The target is the tRNA threonylcarbamoyladenosine biosynthesis protein TsaE from Orientia tsutsugamushi.

Target sequence: MVEIKLGNRSATKAFAQHLAVNLKPGSIVTFSGDLGAGKTFICREIIRTICGMNTIVSSPTFNVLQKYQADNFAIYHFDLYRLRDSSEIYELGIEDAWQQNICLIEWPELIEAIIPRPYISIRITMNANLERIISVVNLL

Starting minibinder sequence: MRERVEISKRRLPDGTLNVFLRVDDLGFEITFRNVTRRELERHMRQLAIVYREYIERIEAAVR

In silico complex, binder last:
């Protein structure tokens, strides 16, 4: 068993920054775990690291998708919590997104079978002390 | 000399390892519990996508 423990918000921000510098066009990262565990916070910090620290990042929970422009590619930030059927993601243009862009996908469970390999799977939970427990898997 | 990085390992009676890394400056810990050598290497490859520098230190310490 392997476990990463992030003891505070600064550690969680640093995790996101370390992950962000390893992402490139075509990278796909999924974020699973409990509501409120920090998925959106990490996605926001990744976007700010890549697109600029002054980037205004809103939650995509109600819009399903938000796009952010970097130099030669975009970051697609998905929140699939409200998705009812996996076919709906094709209407959002996800196939175009994952070819030459970075995709950050919160609540990926409904579509995990169709995400092209390789991708990075991140699971986040929070313990009683408000520490985040992180699992990172590179699915080849 | 490593700055504020603590690494420890302990061999368990069943032949598996516990390995611990703590980085005080960044406020994070990595814990491997009851891992075989093969499992440890697999986990280290996966975590290196985020923590390459620190994983290299663990690898050296458990060699």
């Amino acid at each position: 068993m392997v476990e990463i423990k992030l003891g505070n918000r600064s550690a969680t921000k640093a995790f996101a920054q370390h992950l962000a510098v390893n992402l490139k066009p075509g990278s796909i990262v999924t974020f699973s775990g409990d509501l409120g565990a920090g998925k959106t916070f990490i996605c926001r910090e990744i976007i700010r690291t890549i697109c600029g620290m002054n980037t205004i990042v809103s939650s995509p929970t109600f819009n399903v998708l938000q796009k952010y422009q970097a130099d030669n590619f975009a970051i697609y930030h998905f929140d699939l919590y409200r998705l009812r059927d996996s076919s709906e993601i094709y209407e959002l243009g996800i196939e175009d997104a994952w070819q030459q862009n970075i995709c950050l996908i919160e609540w990926p469970e409904l579509i995990e079978a169709i995400i092209p390999r390789p991708y990075i799977s991140i699971r986040i939970t929070m313990n009683a002390n408000l520490e985040r427990i992180i699992s990172v898997v590179n699915l080849l | 000399m490593r700055e504020r990085v603590e690494i420890s390992k302990r061999r368990l009676p069943d032949g598996t390892l516990n390995v611990f890394l703590r980085v005080d400056d960044l406020g994070f810990e990595i814990t491997f519990r009851n891992v075989t050598r093969r499992e440890l290497e697999r986990h280290m490859r996966q975590l290196a996508i985020v923590y390459r520098e620190y994983i290299e230190r663990i690898e050296a310490a458990v060699r």

All structures and effects on binding described here are computed by a predictive model, and none is measured in the laboratory.

Trial 1 makes the binder mutation His43→Tyr, and predicted affinity is higher than for the starting design. In the first helix, histidine rests against target Val2, whereas tyrosine reaches Met1 as well, suggesting that the larger ring covers this hydrophobic chain end better. Binder Gln46 also gains a hydrogen bond to target Asn138, and binder Ile49 settles against target Asn22 and Leu139, although some packing on target Leu6 and His18 is lost. This becomes the running best.

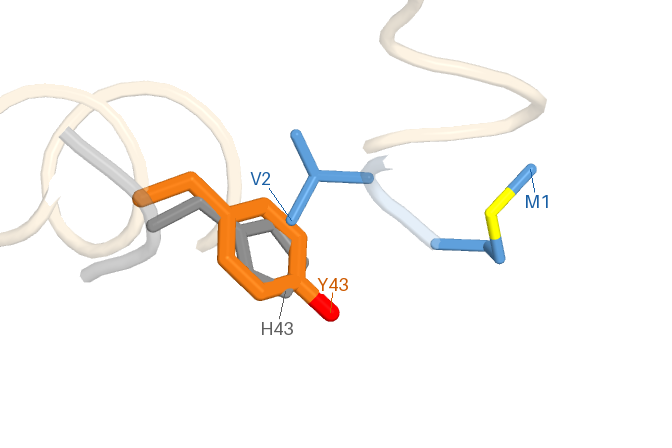
His43→Tyr beside target Met1 and Val2, with the old side chain gray, the new one orange and target residues blue. Here and below, any dashes link polar atoms that lie close in one sampled model; the text follows the consensus of the predictions, so the two can differ.

Trial 2, Ile30→Lys, comes out far behind the running best in the prediction. The isoleucine, in the binder's third strand, only grazes target Val2, Glu3 and Ile4, yet with lysine the binder cannot be placed reliably. A charge is probably hard to accommodate so near the valine and isoleucine.

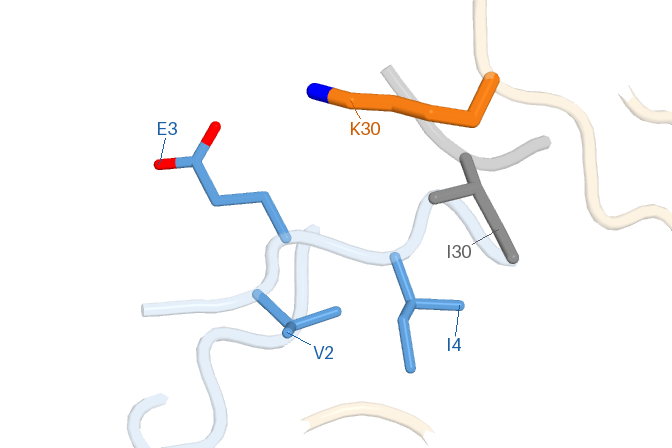
Ile30→Lys with target Val2, Glu3 and Ile4.

In trial 3, Phe20→Ile is predicted to improve binding and is carried forward. Neither side chain at this second-strand position makes lasting contact with the target, so the contacts do not explain the gain. An effect on the binder's own fold is possible.

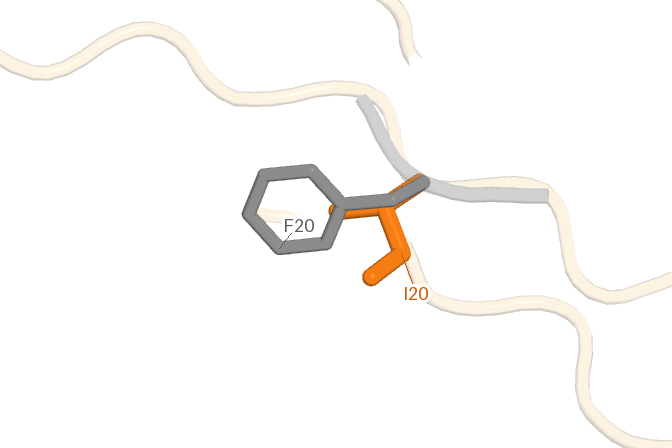
Phe20→Ile, with no target residue near enough to draw.

Trial 4 tests Gly27→Ser, and predicted affinity is lower. Both third-strand residues form a main-chain hydrogen bond with target Gly7. Elsewhere, binder Phe28 gains contact with target Leu6, while binder Val50 loses target Leu19. Glycine's conformational freedom may suit pairing with this target loop, and it stays.

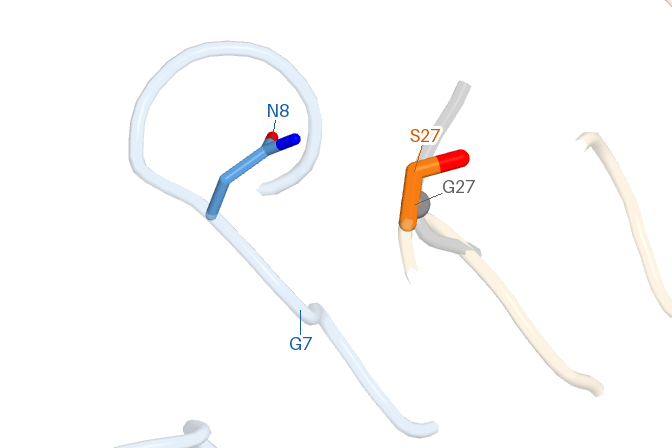
Gly27→Ser next to target Gly7 and Asn8.

Trial 5, Leu12→Asn, leaves predicted affinity about the same. This first-strand position has no persistent contact with the target, whether hydrophobic or polar, and the running best keeps leucine.

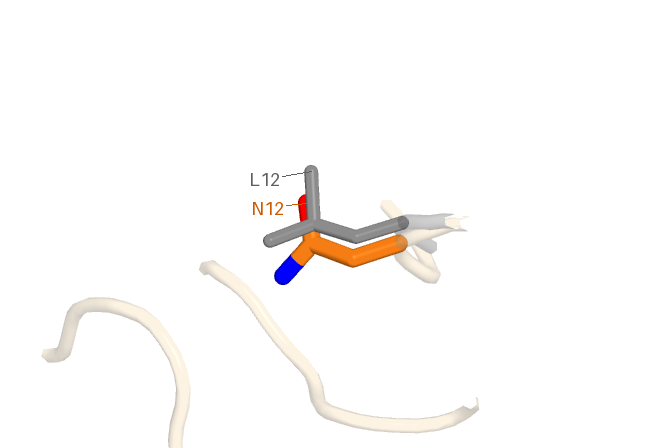
Leu12→Asn, with no target residue within drawing range.

With Tyr51→Phe in trial 6, the modelled interface deteriorates sharply. Either ring, in the loop after the first helix, lies against target Ile4, Phe15 and His18. Nearby, however, binder Gln46 loses its hydrogen bond to target Asn138, and binder Ile49 loses its hold on target Asn22, whose hydrogen bond passes to the backbone of binder Val50. Removing the hydroxyl may shift the helix, a cost that new strand packing on target Ile4 and Leu6 apparently cannot offset.

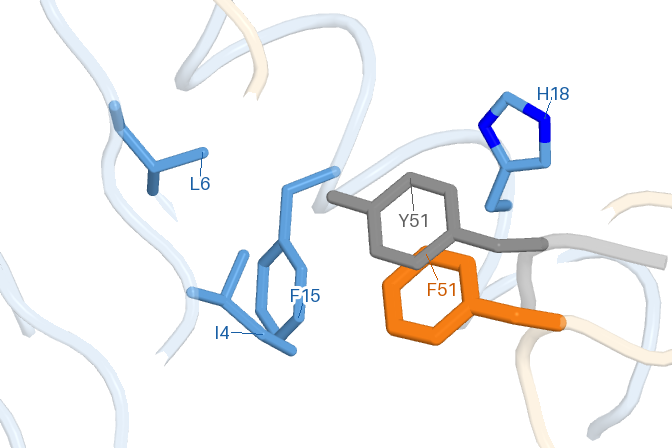
Tyr51→Phe among target Ile4, Leu6, Phe15 and His18.

Trial 7 combines Phe32→Leu + Arg33→Trp and is expected to reduce affinity greatly. In the third strand, leucine preserves contact with target Val2. Tryptophan keeps the main-chain bond to target Met1 but trades arginine's salt bridge with target Glu3 for packing against both residues. Binder Tyr43 also loses target Met1. Either mutation, or both, could be responsible.

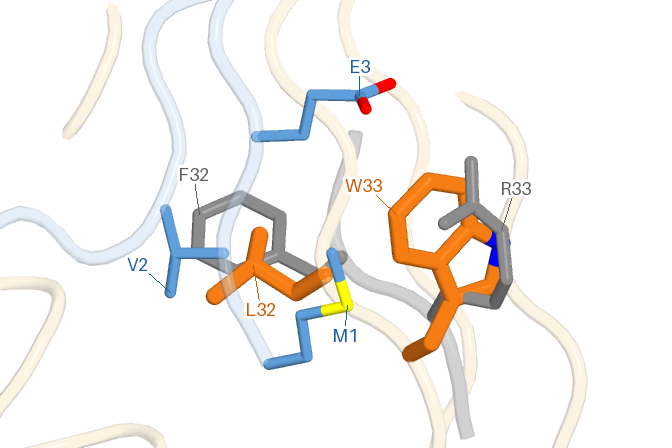
Phe32→Leu + Arg33→Trp alongside target Met1, Val2 and Glu3.

For trial 8, Ile20→Phe + Tyr43→Gln, predicted affinity is much lower. Binder position 20 still makes no stable target contact. Glutamine touches target Val2 but not Met1, and the contacts of binder Gln46 and Ile49 that arrived with tyrosine disappear. This fits a role for the large ring, but the trial also reverses the favorable mutation at position 20, so the costs cannot be separated.

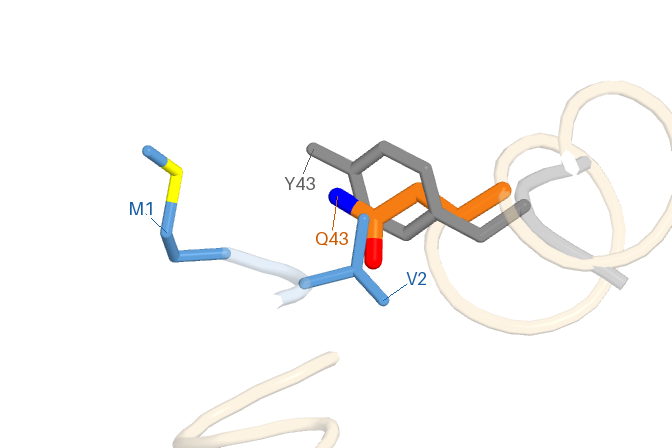
Tyr43→Gln near target Met1 and Val2.

Trial 9, Leu47→Ile, comes out roughly level in the prediction. Leucine in the first helix only brushes target Val2, Ile4, Val136 and Leu139, while isoleucine sits more firmly on Val2 and Ile4. Binder Ile49 gains target Leu19 but loses Leu139 and Leu140, and the hydrogen bond to target Asn138 goes. Gains and losses may cancel, and leucine is retained.

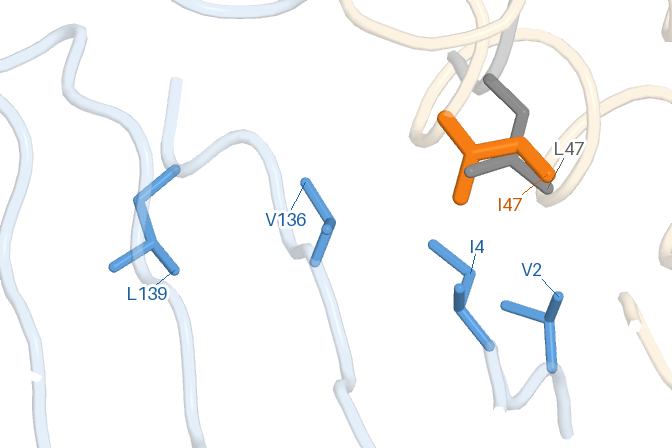
Leu47→Ile with target Val2, Ile4, Val136 and Leu139.

In trial 10, Phe28→Gln is predicted to impair binding severely. The third-strand phenylalanine lightly touches target Lys5, Leu6 and Ala11; glutamine packs against Leu6 and hydrogen-bonds to the Ala11 backbone. However, binder Gln46 loses its bond to target Asn138, and binder Ile49 shifts its packing from target Asn22 and Leu139 to Ile120 and Asn138. The ring may help position the binder in a way that a new polar contact cannot replace.

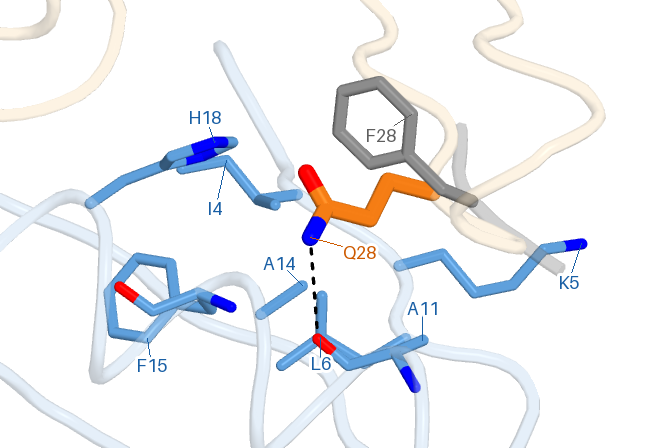
Phe28→Gln amid target Ile4, Lys5, Leu6, Ala11, Ala14, Phe15 and His18.

Trial 11 introduces Tyr51→Arg and falls far behind in the prediction. Tyrosine lies against target Ile4, Phe15 and His18, whereas arginine yields no trustworthy binding arrangement. This largely nonpolar patch probably accepts a ring more readily than a flexible, charged chain.

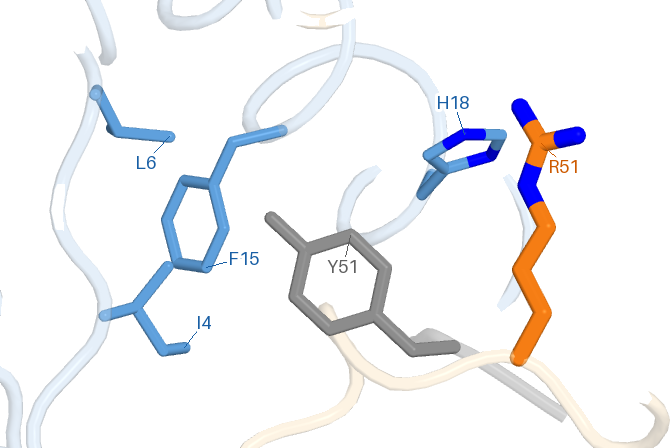
Tyr51→Arg overlaid on the earlier design's pose, with target Ile4, Leu6, Phe15 and His18.

Trial 12, Arg33→Thr + Ile58→Leu, is expected to enhance affinity and becomes the running best. Threonine gives up the salt bridge to target Glu3 but keeps the main-chain bond to Met1, and binder Ile30 now packs against target Ile4. Position 58, in the binder's second helix, has no sustained target contact before or after. Threonine's preference for strands may help, though neither mutation is tested alone.

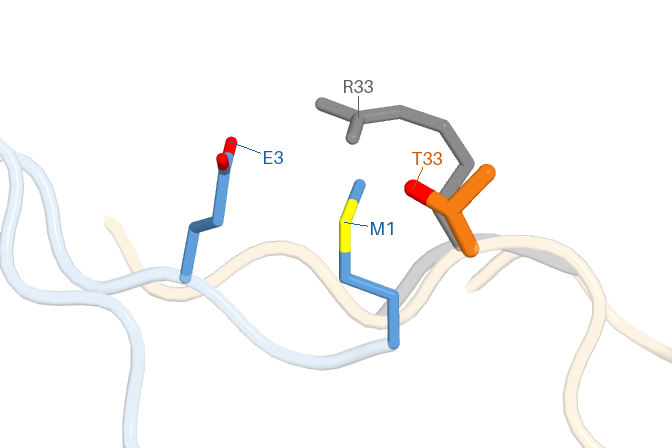
Arg33→Thr beside target Met1 and Glu3.

With Val50→Tyr in trial 13, the modelled interface deteriorates. The first-helix valine nestles against target Phe15 and His18, with a backbone hydrogen bond to the latter. Tyrosine leaves Phe15, spreads over target His18, Leu19, Asn22 and Leu139, and bonds to the Leu139 backbone. Binder Gln46 and Ile49 lose their hydrogen bonds, and binder Ile30 loses target Ile4, suggesting that the added bulk displaces its neighbors.

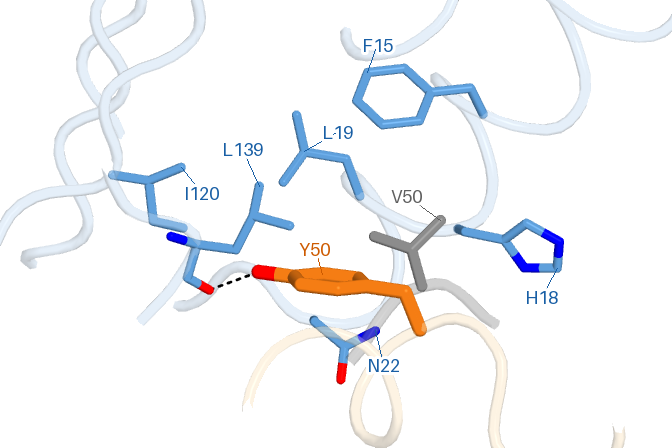
Val50→Tyr among target Phe15, His18, Leu19, Asn22, Ile120 and Leu139.

Trial 14 makes Thr33→Phe, and predicted affinity is essentially unchanged. The main-chain bond to target Met1 persists, and the ring adds packing against target Met1 and Glu3 without evident benefit. Threonine remains.

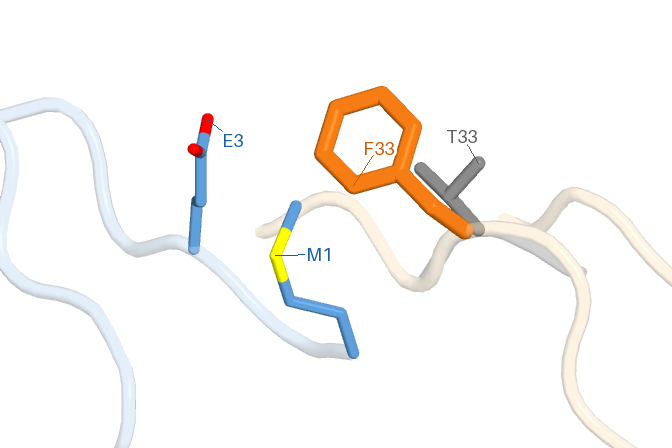
Thr33→Phe with target Met1 and Glu3.

Trial 15, Ile49→Asp, is expected to reduce affinity sharply. Aspartate keeps the helix's backbone hydrogen bond to target Asn22 but loses isoleucine's packing against Asn22, Leu139 and Leu140. Binder Leu47 also parts from target Ile4. A short, charged side chain is probably a poor partner for the target's terminal leucines.

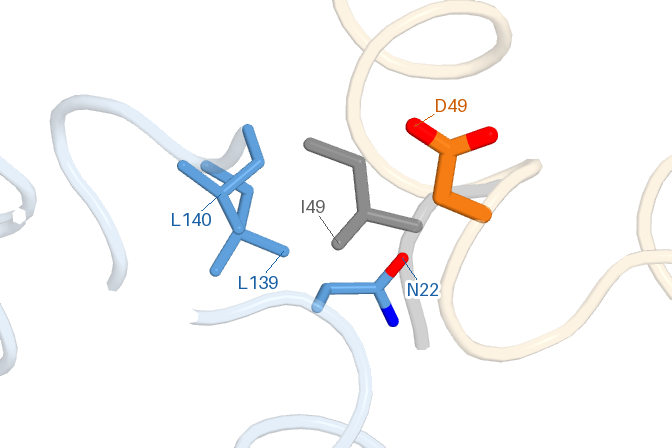
Ile49→Asp near target Asn22, Leu139 and Leu140.

In trial 16, Glu29→Ile comes out behind in the prediction. This third-strand position retains its main-chain bond and packing with target Lys5 but loses the salt bridge, and binder Gln46 slips off target Leu140. The charge pairing probably supplies something that packing alone does not.

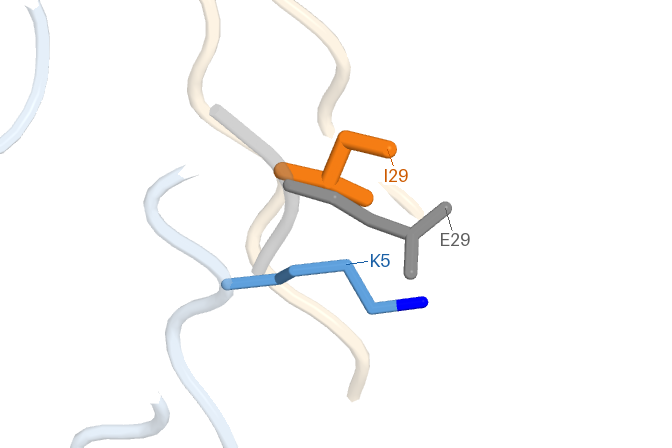
Glu29→Ile opposite target Lys5.

The overall best is the design from trial 12, carrying Phe20→Ile + Arg33→Thr + His43→Tyr + Ile58→Leu. Its predicted affinity is much higher than that of the starting design, and its interface is modelled with confidence.

Final sequence: MRERVEISKRRLPDGTLNVILRVDDLGFEITFTNVTRRELERYMRQLAIVYREYIERLEAAVR

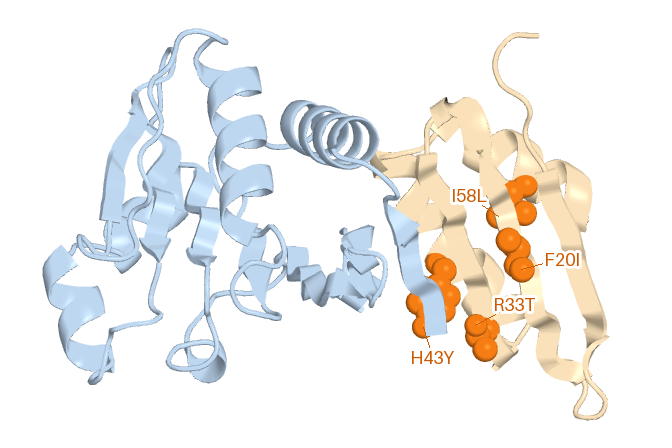
The final complex, with the target pale blue, the binder pale orange and side chains that differ from the start as orange spheres.

The predictions favor a binder strand whose positions 27, 29, 31 and 33 pair through the backbone with target Gly7, Lys5, Glu3 and Met1. Along it, they prefer glycine at 27, an acidic residue at 29 to meet the lysine, and hydrophobic side chains at 28 and 30, even where direct contact is light. Binder Phe32 covers target Val2, while position 33 accepts threonine or phenylalanine. Away from the interface, isoleucine is preferred to phenylalanine at 20.

In and just after the binder's first helix, the predictions favor tyrosine at 43 over target Met1 and Val2, leucine or isoleucine at 47, isoleucine at 49 against the target's terminal leucines, a compact valine at 50, and tyrosine, hydroxyl included, at 51 against target Ile4 and Phe15. They disfavor charge at binder positions 30, 49 and 51, glutamine at 28 and bulk at 50. New contacts bring no predicted gain when they come at the expense of the helix's hold on target Asn22 and Asn138.